An aspartate sits amid the leucines, isoleucine and alanine of a helix in Nitrospira TonB, placing a negative charge in an otherwise greasy patch. This energy transducer is our target, and our binder is a helical miniprotein of 69 residues.

Target: MPSIRESIRLVNRPTPRAREAIVSRILHADYGWLAEMLFAKVEQSKRYPTFAKSRRWQGNVMLQAVIHEDGSISDITIVTPSGHSILDLDAVALLEQASPVQLKYPLGQSHVVVHIPIGYRLE

Starting binder: DKREIYREFVRMFRFLMDHVKDPELLEKVIQLMLAFRKARSRGGSEEELKEFLKEFGELYKEVKRRERQ

This is the structural model for those sequences.
């Protein structure tokens, strides 16, 4: 499974003021710290829904969400469904429960739009 | 407030996903979650969202009652 850090990408790039953009890029420009915080919060609560596990349903859900400067997560939508509603809705609930995240560093803008993959795989 | 309502709804939803074994009851849980999300996305009032929470609470009570059998 690919690292969630490498899979979380900025989808919508607001146009920051040039000076603020330079500072953001010098200090924390790749948002790797945000990806790690989101990954940790999601993994903390992640579990396989019982019915889906019994049916051996697997899949990947791609979510889109808005991360705000105060760490709140909003506007969670399913960009790519897994093929099973129970997995999709569990992924949504997972991300909702991760809100708010305690931001380690400023975002450098009011919000960022991210894509977040959540994988359900049986071993 | 609406955040608190949504937080409670999500908490109950995850409990039900862990405990419901009956496929018909699980389908009701899923449909209610989908309906709640739809109402929220169209700007549903706090009162409307509370009605969903009340209905979900009845389903939660029913699940707990069935688990005693």
């Amino acid at each position: 499974m690919p690292s969630i850090r490498e899979s979380i990408r900025l989808v919508n790039r607001p146009t920051p003021r040039a000076r603020e953009a330079i500072v953001s890029r010098i200090l924390h420009a790749d948002y790797g710290w945000l990806a790690e915080m989101l990954f940790a919060k999601v993994e903390q609560s992640k579990r396989y829904p019982t019915f889906a596990k019994s049916r051996r349903w697997q899949g990947n859900v791609m979510l889109q969400a808005v991360i705000h400067e105060d760490g709140s997560i909003s506007d969670i939508t399913i960009v790519t469904p897994s093929g099973h509603s129970i997995l999709d809705l569990d992924a949504v609930a997972l991300l909702e429960q991760a809100s708010p995240v305690q931001l380690k560093y400023p975002l450098g803008q009011s919000h960022v739009v991210v894509h977040i993959p959540i994988g359900y795989r049986l071993e | 407030d609406k955040r608190e309502i949504y937080r409670e709804f999500v908490r109950m939803f995850r409990f039900l996903m862990d405990h419901v074994k009956d496929p018909e009851l699980l389908e009701k849980v899923i449909q209610l979650m989908l309906a709640f999300r739809k109402a929220r996305s169209r700007g549903g009032s706090e009162e409307e969202l509370k009605e969903f929470l009340k209905e979900f609470g009845e389903l939660y009570k029913e699940v707990k009652r069935r688990e005693r059998q």

Every structure and binding effect here comes from computation, not from measurement.

## Position 14

Problem: Binder R14 forms a salt bridge with that aspartate, target D90. It also hydrogen-bonds to the target's Q97 and S45 backbone, and lies against A93 and L94. Does R14->Y compromise recognition?

Solution: Yes, predicted recognition is severely compromised. No reliable bound arrangement emerges, perhaps because a rigid, neutral ring cannot reproduce arginine's polar network.

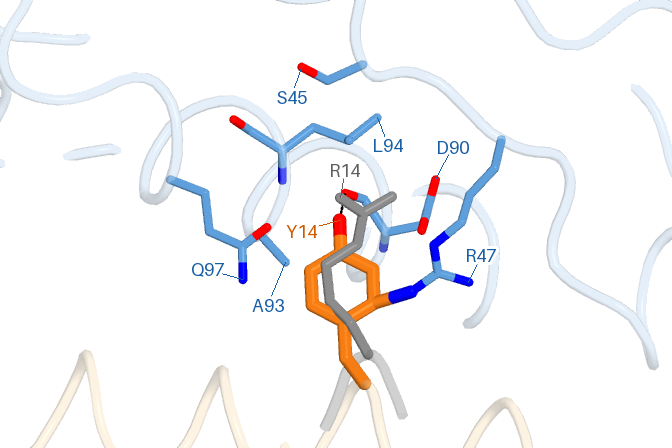
R14->Y, with the old side chain gray, the new one orange, and target S45, R47, D90, A93, L94 and Q97 blue. The close-ups each come from a single predicted structure, whose polar contacts are dashed; some don't hold up in repeat predictions, and the text doesn't count them.

## Positions 19 and 30

Problem: Binder H19 has no lasting target contact, and I30 only grazes target S85, I86 and L89. Would H19->I + I30->L bind more weakly or more strongly?

Solution: More strongly, the prediction says, and both replacements carry forward. L30 settles against target I86 and L89, while I19 brushes T50. Leucine's shape may fit better, though neither replacement is tested alone.

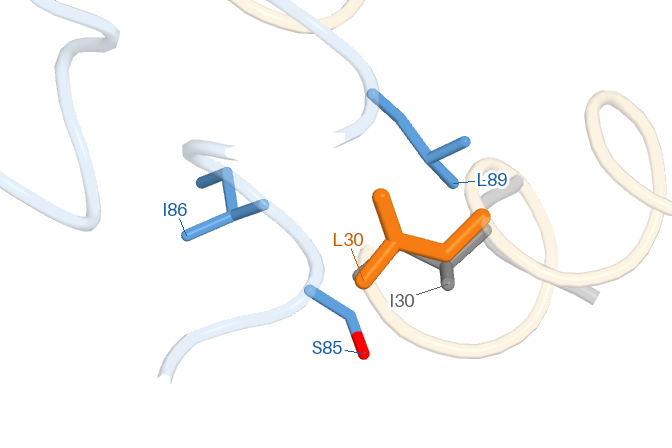
I30->L beside target S85, I86 and L89.

## Positions 6 and 40

Problem: Binder Y6 initially contacts target E96, but no longer does so steadily. Binder R40 forms a salt bridge with E96. What would you expect from Y6->E + R40->Y?

Solution: Expect weaker binding. Y40 makes no stable contact, and E6 sits against the negative E96. Trading attraction for repulsion plausibly explains the loss.

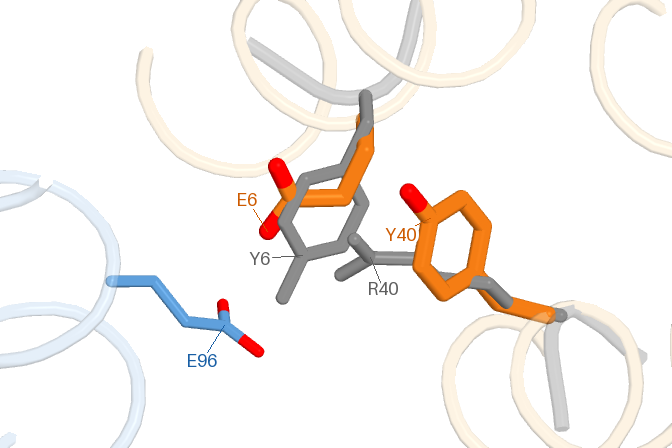
Y6->E + R40->Y around target E96.

## Positions 13 and 33

Problem: Binder F13 rests on target L89 and A93, and binder M33 also meets L89. Does F13->Y + M33->R compromise recognition?

Solution: Yes, modelled recognition falls sharply, leaving no dependable complex. Burying a hydroxyl and a charge against nonpolar residues is probably costly, but we cannot divide the blame.

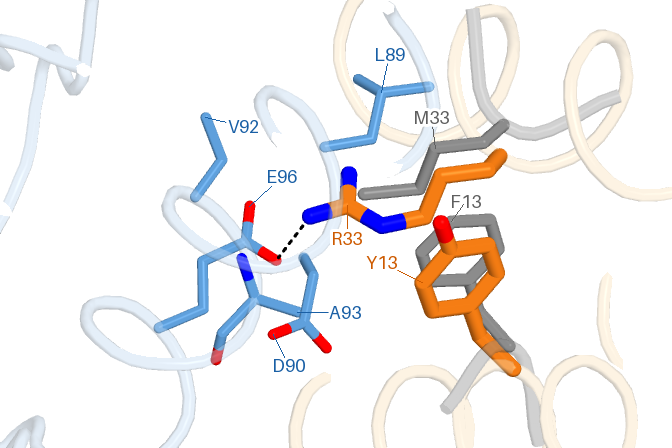
F13->Y + M33->R near target L89, D90, V92, A93 and E96.

## Position 30

Problem: Binder L30 lies against target I86 and L89. Would the L30->Q mutant bind more weakly than the best design so far, or more strongly?

Solution: More weakly, by prediction. Q30 keeps both contacts and adds hydrogen bonds to target S85 and the I86 backbone. These may not repay the cost of stripping water from its amide.

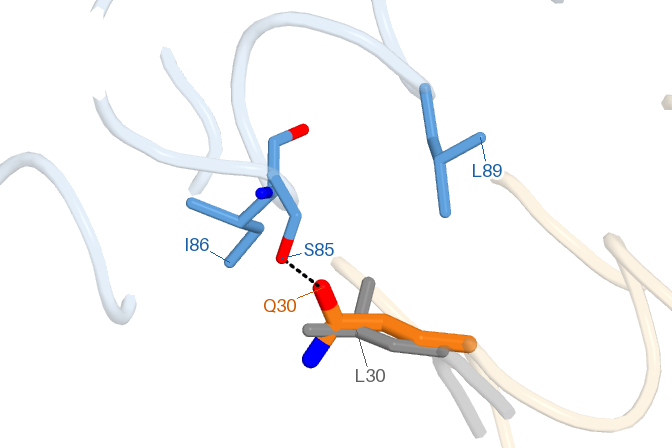
L30->Q with target S85, I86 and L89.

## Position 37

Problem: Binder R37 hydrogen-bonds to the backbone of target I76 and leans on V92. What would you expect from R37->L?

Solution: Expect weaker binding. L37 only skims target L89 and V92, and probably lacks both the reach and the hydrogen-bond donors this spot calls for.

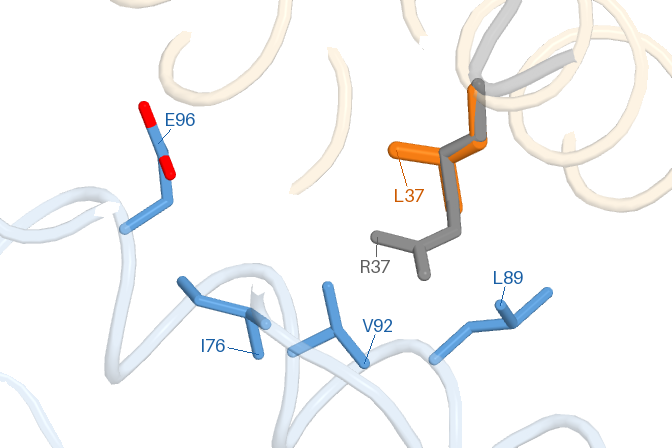
R37->L near target I76, L89, V92 and E96.

## Positions 14 and 19

Problem: Binder R14 links target S45, D90 and Q97, while binder I19 lightly touches T50. Does R14->Q + I19->A compromise recognition?

Solution: Yes, computed recognition suffers greatly. Q14 keeps target A93 and Q97 but loses S45, D90 and L94. A19 loses its contact, although binder M17 gains target P49. Given the earlier tyrosine mutant, losing arginine is the likelier cause.

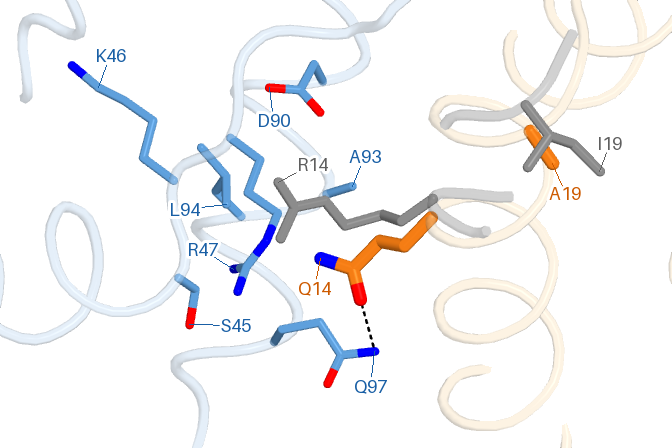
R14->Q + I19->A with target residues including S45, R47, D90 and Q97.

## Positions 13 and 37

Problem: Binder F13 covers target L89 and A93, and binder R37 reaches I76 and V92. Would F13->Q + R37->E weaken binding or strengthen it?

Solution: Predicted binding is much weaker, and the binder's placement becomes uncertain. Glutamine gives up a nonpolar ring, and glutamate cannot donate arginine's hydrogen bond, so either or both could be responsible.

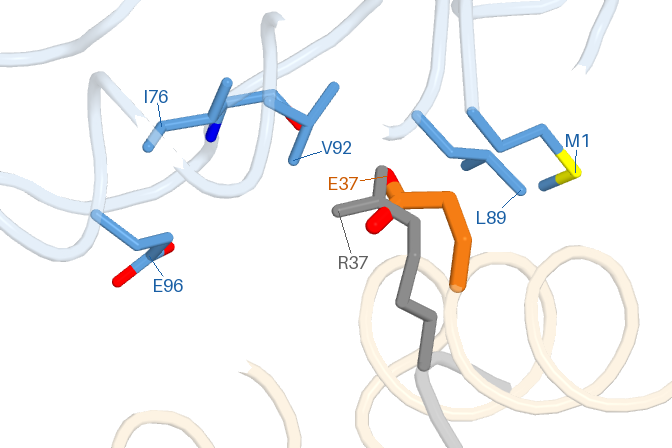
R37->E near target I76, L89, V92 and E96.

## Position 26

Problem: Binder L26 touches target F51 and I86. What would you expect from L26->V?

Solution: Expect stronger binding, so this replacement carries forward. V26 keeps F51 and gives up I86. A smaller side chain may let the helices settle better, but the contacts alone do not explain the gain.

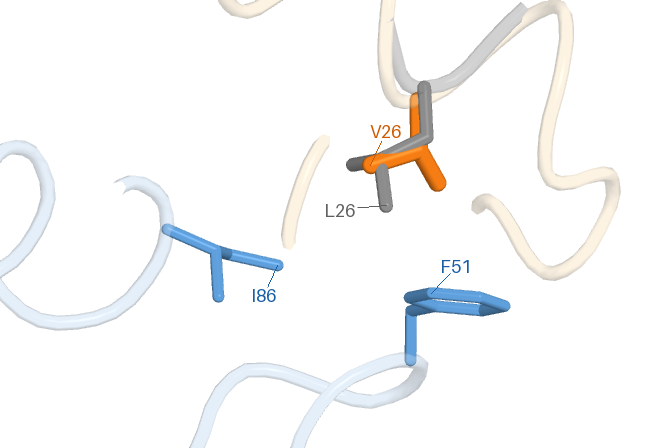
L26->V beside target F51 and I86.

## Position 33

Problem: Binder M33 rests against target L89. Does M33->F compromise recognition?

Solution: No, predicted recognition is essentially unaffected, and methionine stays. F33 spreads across target L89, V92 and A93. There seems to be room for a ring, but no reward for the extra coverage.

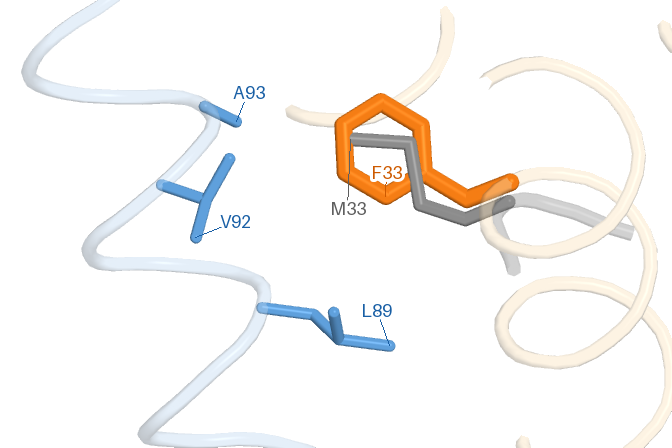
M33->F with target L89, V92 and A93.

## Position 37 again

Problem: With V26 in place, binder R37 still contacts target V92 and the I76 backbone. Would R37->L now bind more weakly or more strongly?

Solution: More weakly again, in the model. L37 lies against V92, but the hydrogen bond is gone, and binder D18 no longer presses against target R47. Nonpolar contact alone appears insufficient at position 37.

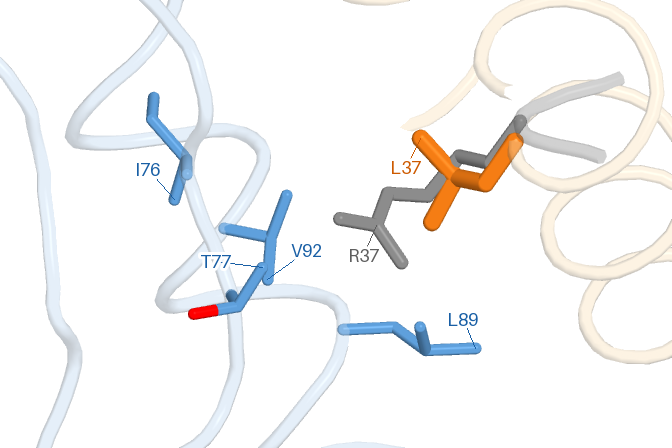
R37->L near target I76, T77, L89 and V92.

## Position 11

Problem: Binder R11 makes only glancing contact with target Q97. What would you expect from R11->Y?

Solution: Expect roughly unchanged binding, so arginine stays. Y11 touches Q97 just as lightly, suggesting a peripheral position.

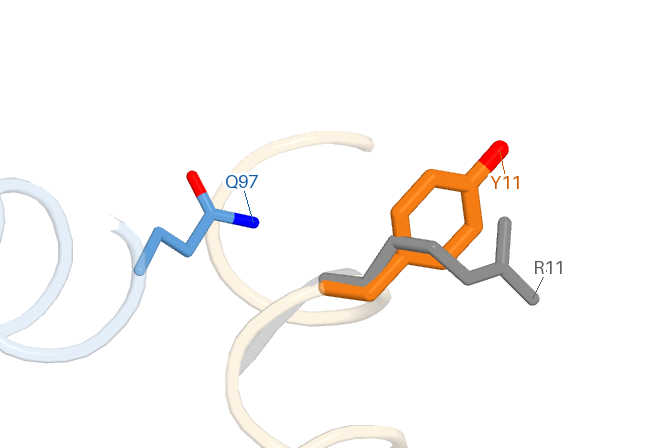
R11->Y beside target Q97.

## Position 18

Problem: Binder D18 lies against target R47 in a salt bridge, and its backbone hydrogen-bonds to target T50. Does D18->W compromise recognition?

Solution: No, computed recognition is about the same, and aspartate stays. W18 loses the salt bridge but retains the R47 packing and the backbone bond, so this charge pair seems dispensable.

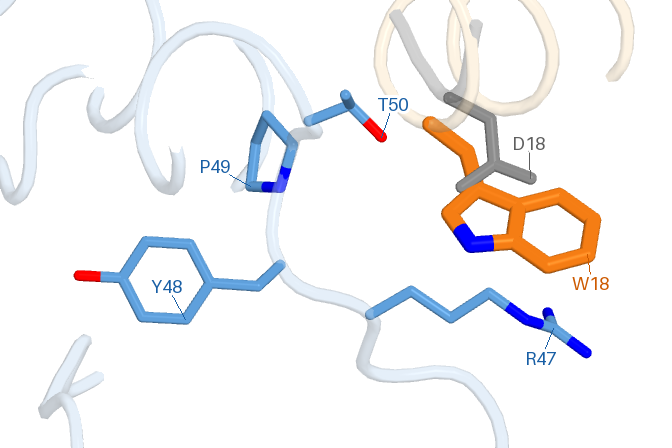
D18->W with target R47, Y48, P49 and T50.

## Position 17

Problem: Binder M17 touches target I86 and shares a backbone-to-backbone hydrogen bond with target T50. Would the M17->R mutant bind more weakly or more strongly?

Solution: Far more weakly, by prediction. R17 keeps the backbone bond, meets target P49 and forms a salt bridge with D90, but loses I86 and approaches the positive R47. Repulsion and charge burial probably outweigh the new pairing.

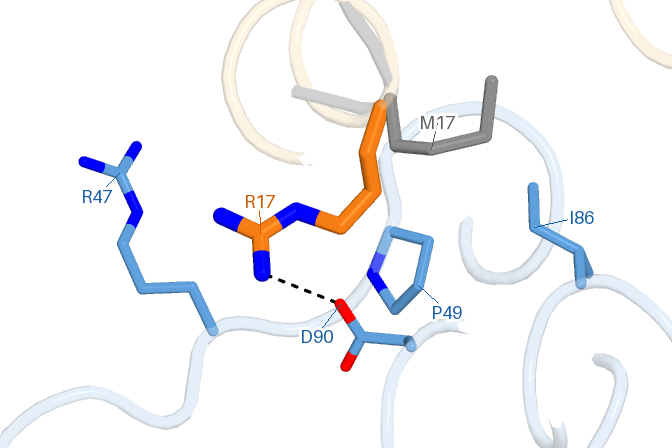
M17->R among target R47, P49, I86 and D90.

## Position 17 again

Problem: Binder M17 still contacts target I86 and T50. What would you expect from M17->L?

Solution: Expect stronger binding, and this replacement carries forward. L17 preserves both contacts and also nestles against target P49 and D90. Its branched side chain probably fills the space better without adding charge.

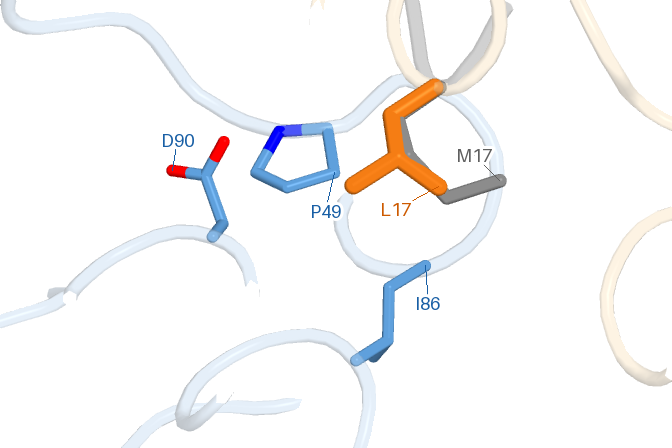
M17->L among target P49, I86 and D90.

## Positions 1 and 34

Problem: Binder D1, at the chain's tip, has no regular target partner, while binder L34 lies against target L89. Does D1->S + L34->R compromise recognition?

Solution: No, modelled recognition hardly changes, and neither replacement is kept. S1 remains unengaged, and R34 exchanges L89 for a hydrogen bond to target S85, possibly an even trade.

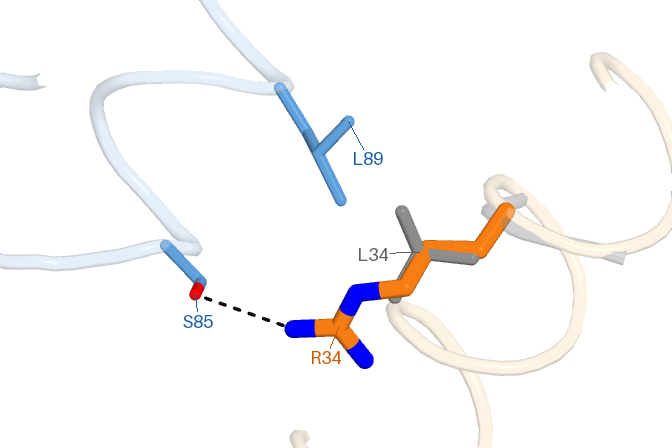
L34->R beside target S85 and L89.

## What the target asks for

The best design overall carries M17->L + H19->I + L26->V + I30->L. It is predicted to bind far better than the starting binder, with a confidently modelled interface.

Final binder: DKREIYREFVRMFRFLLDIVKDPELVEKVLQLMLAFRKARSRGGSEEELKEFLKEFGELYKEVKRRERQ

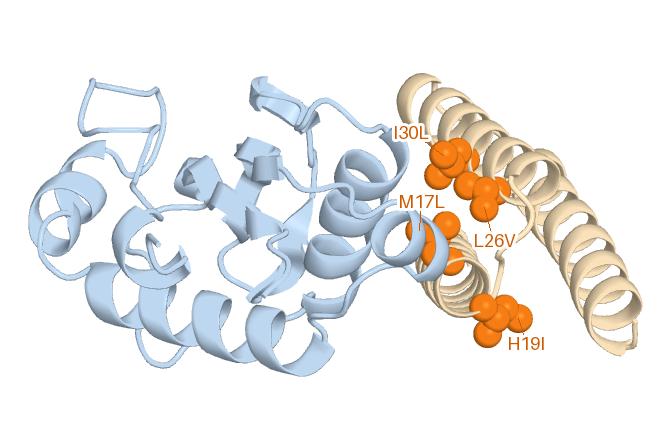
The final complex, with the target pale blue, the binder pale orange and the replaced side chains as orange spheres.

The predictions favor a nonpolar core, with binder F13, L17, L30 and M33 covering target I86, L89 and A93, and a compact V26 against target F51. Around it they favor well-placed binder arginines: R14 at target D90, R37 at the I76 backbone and R40 at E96. The support for F13 and R40 comes only from paired replacements.

Binder positions 11, 18 and 34 tolerate the alternatives tried, and position 33 accepts phenylalanine. The predictions disfavor removing R14 or R37 and putting polar or charged side chains into the core, even where they gain a hydrogen bond or salt bridge. An acidic side chain beside target E96 is probably best avoided too.